User: What surface does this 74-residue minibinder cover on its target, bacterial redox-active disulfide protein 2?

Target: MMVKMEVFGGGCPKCKQVEKNSHEALAQLQMKGEIVAVKDQVTILQRGVTSTPALAINGAVKCMGRIPETPEIVTWLKELQ

Starting binder: SEEDDFEELSEALISYLSRSTKGMSKEELKKFFKNVMEKIKRRLKGLNRKFVRYLYEIIELFYKVKLKKFEEEE

Co-folded model of the target and the binder:
């Protein structure tokens, strides 16, 4: 099953780093996943995100207001197994 | 475009709100948002009404999300 990852933010450098770390985590676990950016501020707030960047995995927001490092994302992805 | 400008300004507003409300109690949050709404009303008087309405929506939504987190902790 393909993992869906959502990076919340306006495409800033911090948001790009979250995307990079997410790709690295998927690759490390040999998992297939889709990483999409969510840039609309109303949509972001409706998801309960009040600080960007933020990352959601399979619809669950895992963190906000910081860049999660690759090992932390790996931990979250392993929870799906 | 005008929509891109709205996105940039809304990002700046949310960043400001996030920094300003970090660590606030529920009562401090209520007081802060009352003051922000009054300040916006004064400062944006006479500007594009569609834009002002969008900013109010952002502020109200931010406030609702922050307030809901206090309720979830109870």
């Amino acid at each position: 099953m393909m993992v869906k990852m959502e990076v919340f933010g306006g495409g800033c450098p911090k948001c790009k780093q979250v995307e990079k770390n997410s790709h690295e985590a998927l690759a490390q676990l040999q998992m297939k996943g889709e990483i999409v950016a969510v840039k609309d501020q109303v949509t972001i707030l409706q998801r309960g995100v009040t600080s960007t960047p933020a990352l959601a995995i399979n619809g669950a927001v895992k963190c906000m207001g910081r860049i999660p490092e690759t090992p932390e994302i790996v931990t979250w992805l392993k929870e799906l197994q | 475009s005008e929509e891109d400008d709205f996105e940039e300004l809304s990002e700046a507003l949310i960043s400001y709100l996030s920094r300003s409300t970090k660590g606030m109690s529920k009562e401090e949050l209520k007081k802060f948002f009352k003051n922000v709404m009054e300040k916006i009303k004064r400062r944006l008087k006479g500007l594009n009404r569609k834009f002002v309405r969008y900013l109010y929506e952002i502020i109200e939504l931010f406030y609702k999300v922050k307030l809901k987190k206090f309720e979830e902790e109870e």

Reply: It covers a target helix bearing Q41, V42 and L45, and the following loop with G48 and T50. The binder's first helix supplies S10 and I14, and its third supplies Y54, I58, L61, F62, V65 and K66. All structures and binding outcomes here are computed predictions, not measurements.

User: Is S18A in the binder likely to strengthen binding?

Reply: No, it is probably neutral. S18, in the first helix, only grazes target T50 and S51, and alanine still brushes T50, so the hydroxyl seems to add little here. The starting design stays as the baseline, the best so far, on which each variant is built.

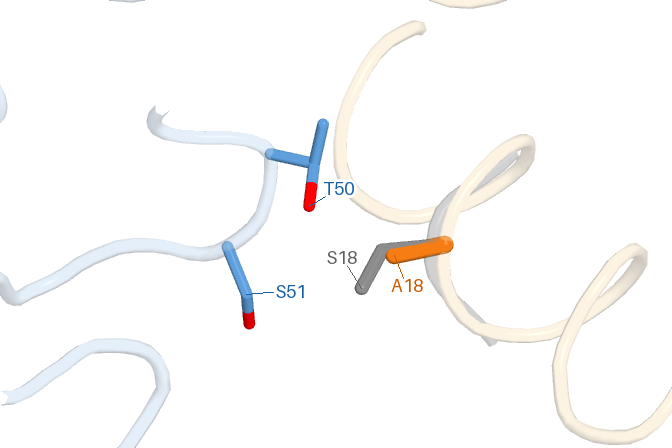
S18A near target T50 and S51, with the old side chain gray, the new one orange and target residues blue. Dashes in these pictures mark polar contacts in a single prediction; only those that persist from model to model count as bonds in the text.

User: What is the expected affinity change for K66D?

Reply: A decrease. K66, in the third helix, rests against target T50, whereas the variant has no reliably predicted binding position. Aspartate both shortens the side chain and reverses its charge, and either could be responsible.

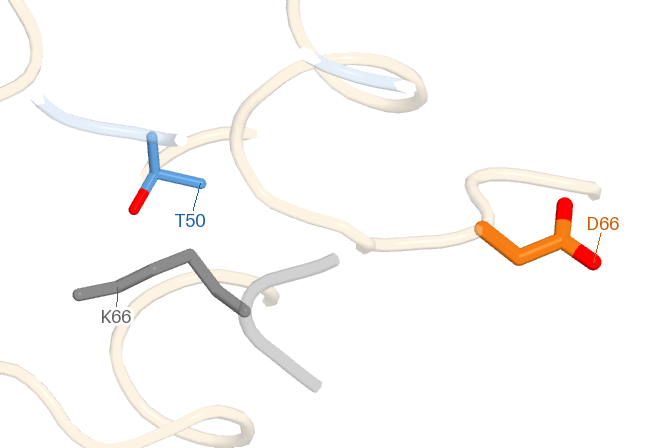
K66D near target T50, with the variant laid onto the earlier design's pose.

User: Does F62M do anything to binding at all?

Reply: Yes, it is predicted to weaken it. F62, in the third helix, lies against target L45 and T50, bridging helix and loop. With methionine, the binder's placement becomes uncertain. A flexible chain may be a poor substitute for a flat ring.

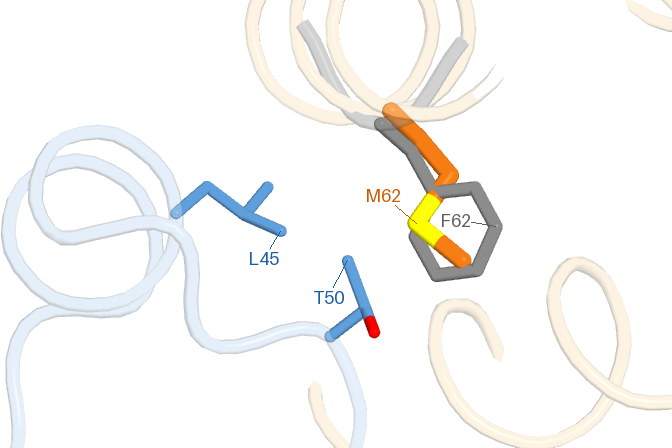
F62M beside target L45 and T50.

User: Is L61D likely to strengthen binding?

Reply: No, it probably weakens it. L61, in the third helix, makes a hydrophobic contact with target L45, and the variant yields no convincing complex. Putting a charge against that nonpolar side chain is plausibly costly.

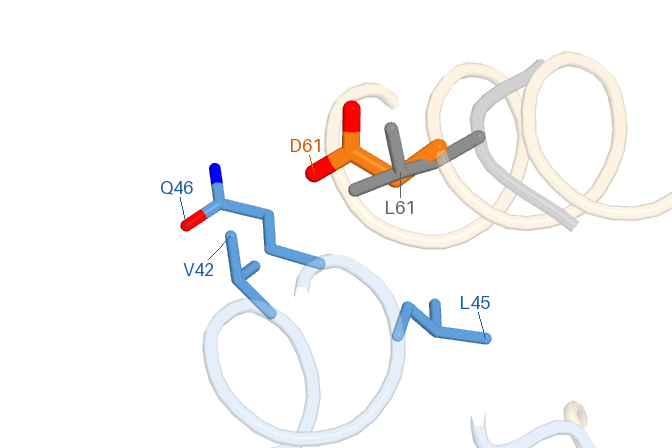
L61D with target V42, L45 and Q46.

User: What affinity change is expected for E11L?

Reply: None to speak of. E11, in the first helix, skims target Q41. Leucine sits more fully against it, but the closer contact brings no evident benefit, and the baseline stands.

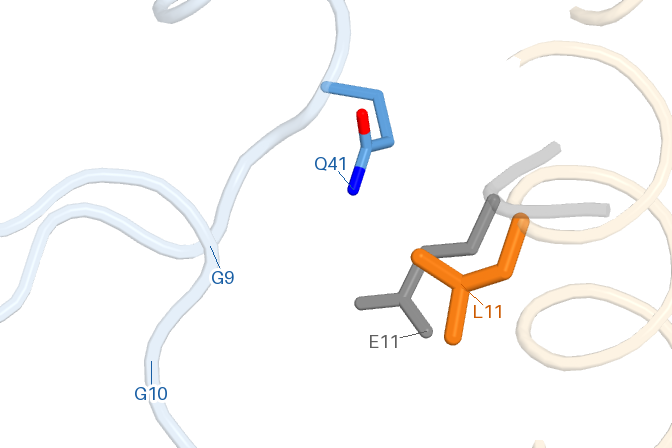
E11L near target G9, G10 and Q41.

User: Does E7Q+E38R do anything to binding?

Reply: Yes, it strengthens predicted binding, and both mutations enter the baseline. In the first helix, E7 has no lasting target contact, while Q7 hydrogen-bonds to the backbone of target K39. Glutamine's amide can donate a hydrogen bond, which a charged glutamate cannot. Binder Y54 also gains a hydrogen bond to target D40. Position 38, in the second helix, stays off the interface either way. The contacts point toward Q7, but neither mutation appears alone, so the credit cannot be divided.

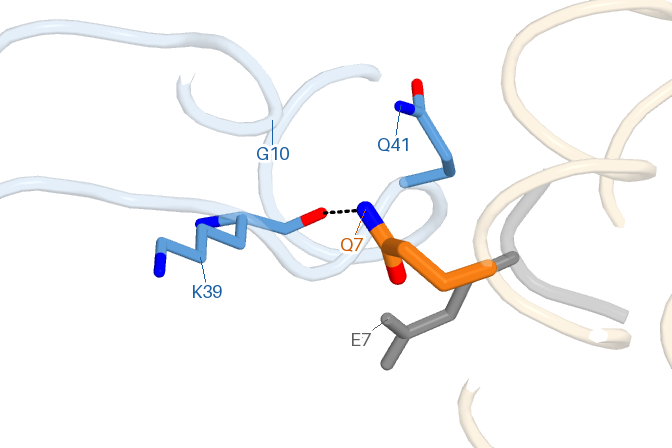
E7Q with target G10, K39 and Q41.

User: On that baseline, is I58F likely to strengthen binding?

Reply: No, it probably weakens it. I58, in the third helix, nestles against target Q41 and L45. With phenylalanine there is no dependable docking, suggesting that the ring is too bulky for this spot.

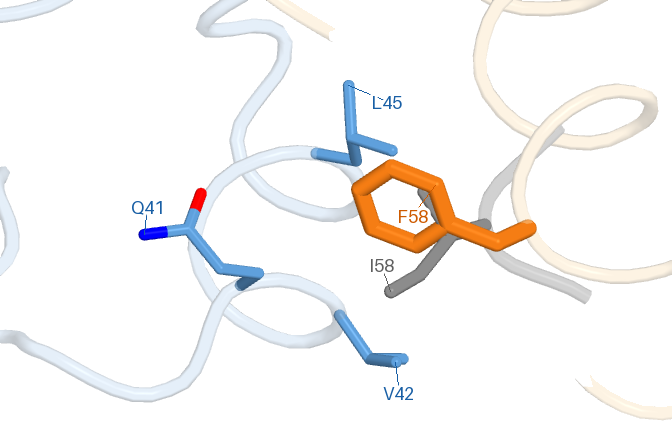
I58F beside target Q41, V42 and L45.

User: What is the expected affinity change for E11H?

Reply: Essentially none. In the current baseline, E11 hydrogen-bonds to the backbone of target G10. Histidine gives that up and only brushes target Q41 and T52. Since leucine is tolerated too, this position seems to contribute little, and E11 stays.

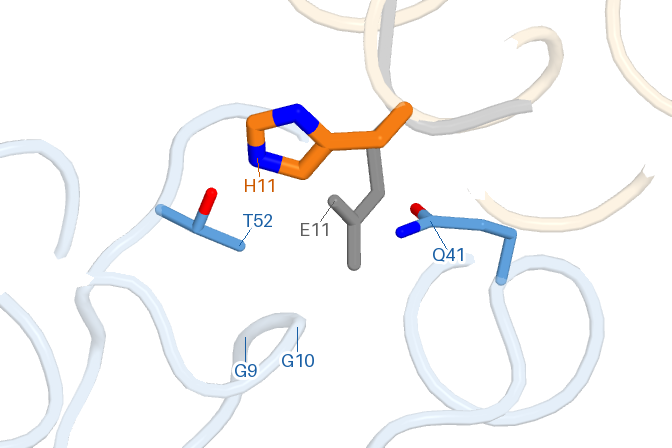
E11H near target G9, G10, Q41 and T52.

User: Does S18L+E57H affect binding at all?

Reply: Yes, the pair is predicted to weaken it. Leucine at 18 presses on target S51, which serine only grazes, while position 57 in the third helix contacts target V42 as either residue. Binder K66 loses its contact with target T50. The larger leucine may nudge the binder off the loop, but its effect cannot be separated from the histidine's.

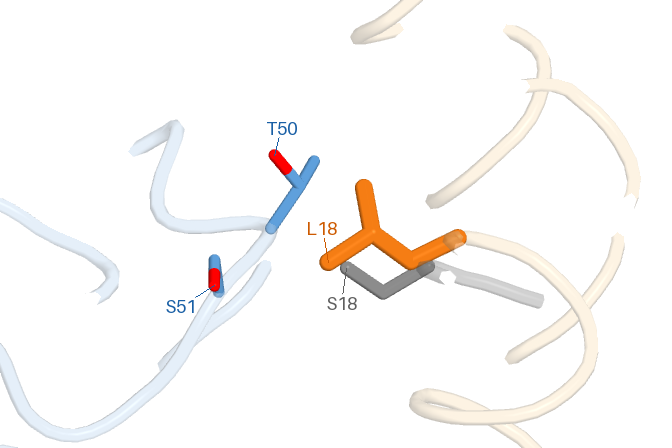
S18L beside target T50 and S51.

User: Is D5E likely to strengthen binding?

Reply: No, it is probably neutral. This first-helix mutation keeps the charge and adds one methylene, and neither side chain holds a contact with the target.

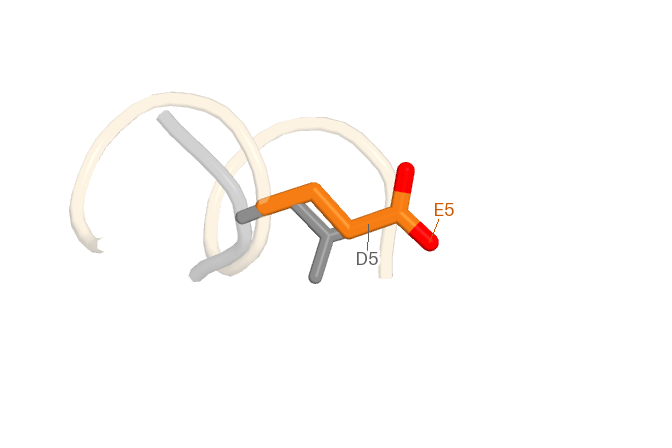
D5E, with no target residue close enough to draw.

User: How is affinity expected to change with V65I?

Reply: It is expected to fall. V65, in the third helix, fits against target G48 and T50. Isoleucine keeps both and reaches target L45, but binder I14 loses target Q41 and binder K66 loses target T50. The extra methyl group may shift the fit, gaining locally at a cost elsewhere.

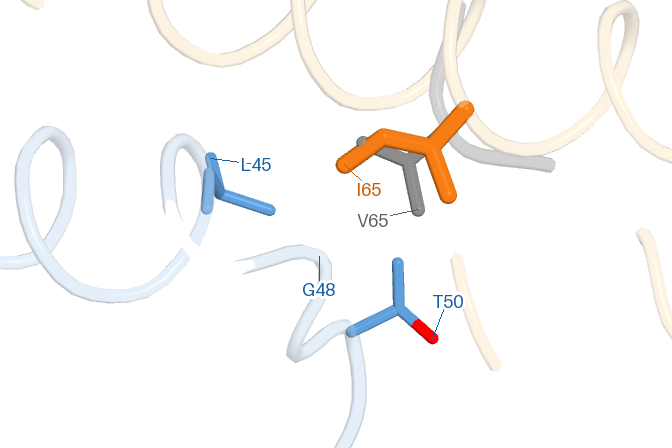
V65I with target L45, G48 and T50.

User: Does F62L+K66R do anything to binding?

Reply: Yes, it weakens predicted binding. In the baseline, F62 meets target L45 and T50, and K66 also meets T50. The variant cannot be placed with confidence, although it preserves hydrophobicity and charge. Losing the ring would fit the F62M result, but arginine's broader tip could also matter.

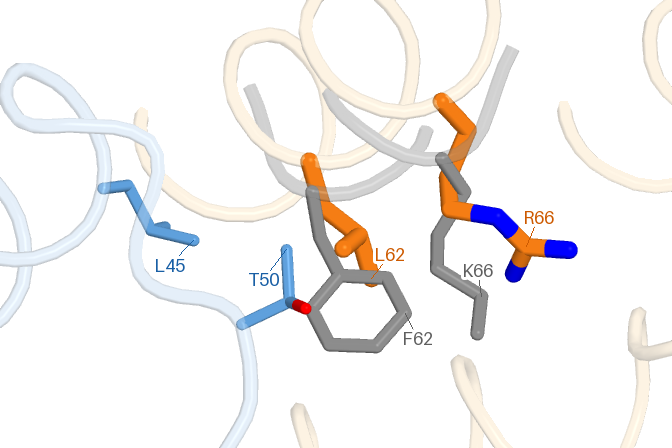
F62L+K66R near target L45 and T50.

User: Is K69E likely to strengthen binding?

Reply: No, it probably makes little difference. K69, late in the third helix, lightly touches target G48, T50 and M64, and glutamate keeps only a glancing contact with T50. Charge seems unimportant at this edge, and K69 stays.

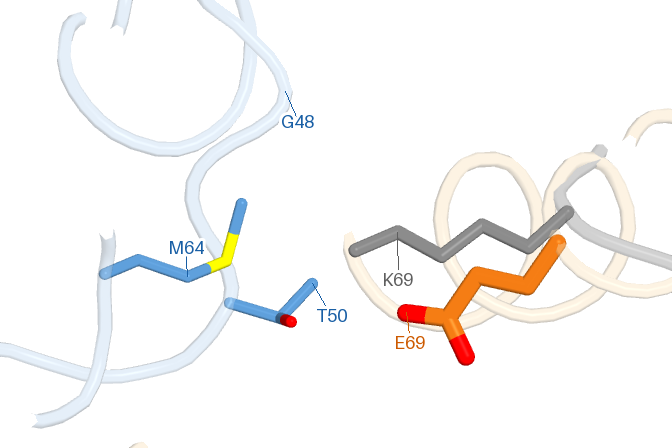
K69E with target G48, T50 and M64.

User: What is the expected affinity change for I14F?

Reply: A large increase. I14, in the first helix, contacts target Q41 and L45. Phenylalanine keeps these and extends to target I44, T50 and T52, while binder S18 gains a hydrogen bond to the backbone of T50. The broad ring appears to fill space between the target's helix and loop that isoleucine leaves open. I14F joins the baseline.

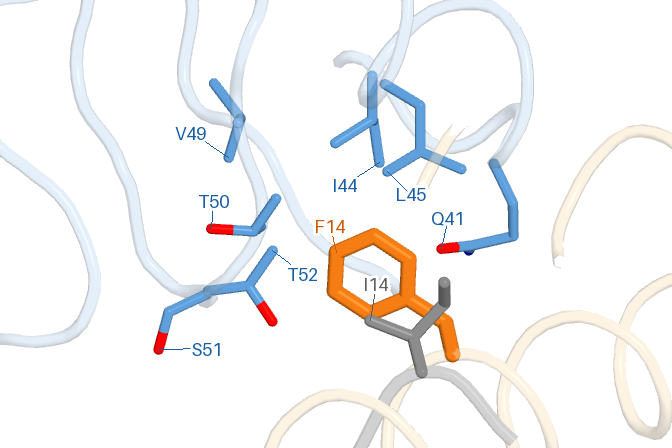
I14F among target Q41, I44, L45, V49, T50, S51 and T52.

User: Does K41R+F62H do anything to binding?

Reply: Not really, the prediction is neutral, so neither is kept. Binder position 41, in the second helix, has no stable target contact as lysine or arginine. H62 retains phenylalanine's contacts with target L45 and T50. This fits a preference for a flat ring, though F14 may also make this baseline more forgiving than the earlier ones.

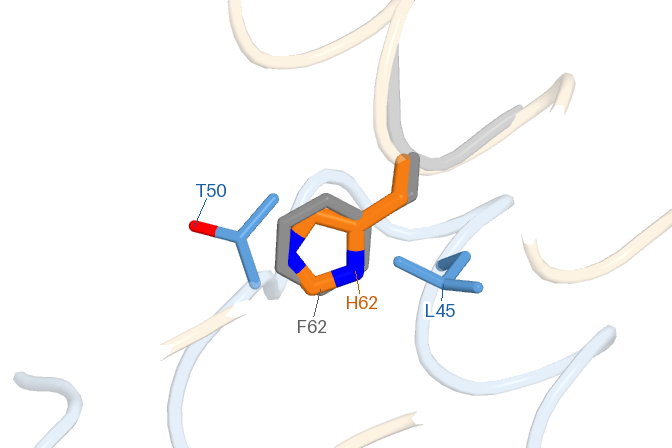
F62H beside target L45 and T50.

User: Is K22R likely to strengthen binding?

Reply: No, it is probably neutral. Position 22 lies in a binder loop, where neither residue engages the target. Binder Y54 picks up packing against target D40, a change that the contacts at 22 do not explain, and the baseline stays.

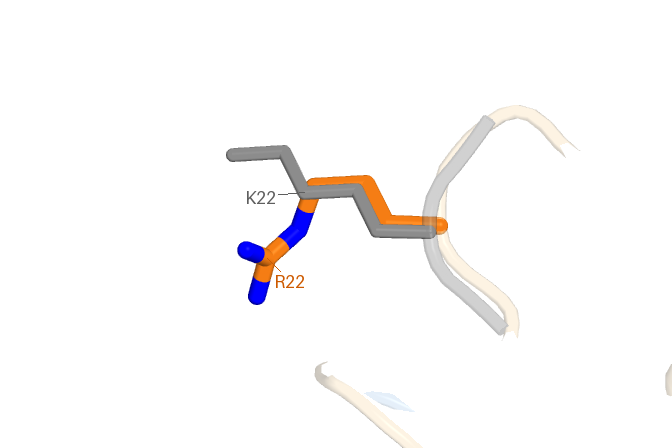
K22R, with no target residue near enough to show.

User: Which design is best overall?

Reply: The one carrying E7Q+I14F+E38R, which is predicted to bind far better than the start and has a confidently modelled interface.

Final binder: SEEDDFQELSEALFSYLSRSTKGMSKEELKKFFKNVMRKIKRRLKGLNRKFVRYLYEIIELFYKVKLKKFEEEE

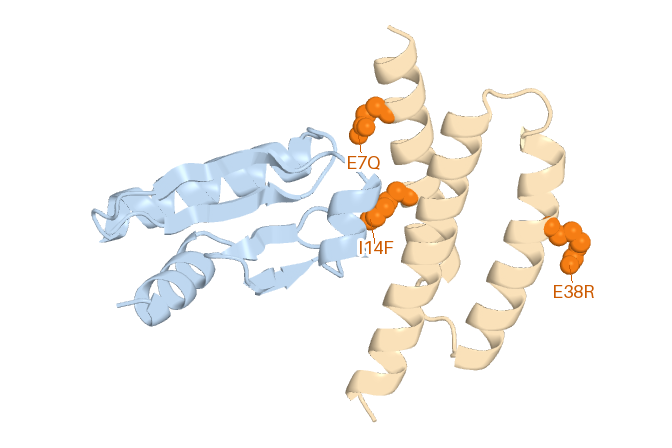
The final complex, with the target pale blue, the binder pale orange and the side chains changed by E7Q+I14F+E38R as orange spheres.

User: What does this target want from a binder?

Reply: The predictions favor close, largely nonpolar packing around target L45 and T50. The clearest gain comes from phenylalanine at binder position 14, spanning the target's helix and loop. Along the binder's third helix, they favor aliphatic I58 and L61, compact V65, a flat ring at 62 and lysine at 66.

Hydrogen bonds border this patch in the final model. Binder Q7, S18 and K69 reach the backbones of target K39, T50 and G48, respectively, and binder Y54 bonds to target D40 and the Q41 backbone while lying against V42. Their individual worth is uncertain: Q7 arrives together with R38, Y54 is never varied, and S18A and K69E are neutral before F14 is present.

The predictions argue against aspartate at binder position 61 or 66, extra bulk at 58 or 65, methionine at 62, and the pairs S18L+E57H and F62L+K66R. The substitutions at 5, 11 and 22 matter little. A larger side chain is favored where it adds contacts while leaving the rest of the interface in place.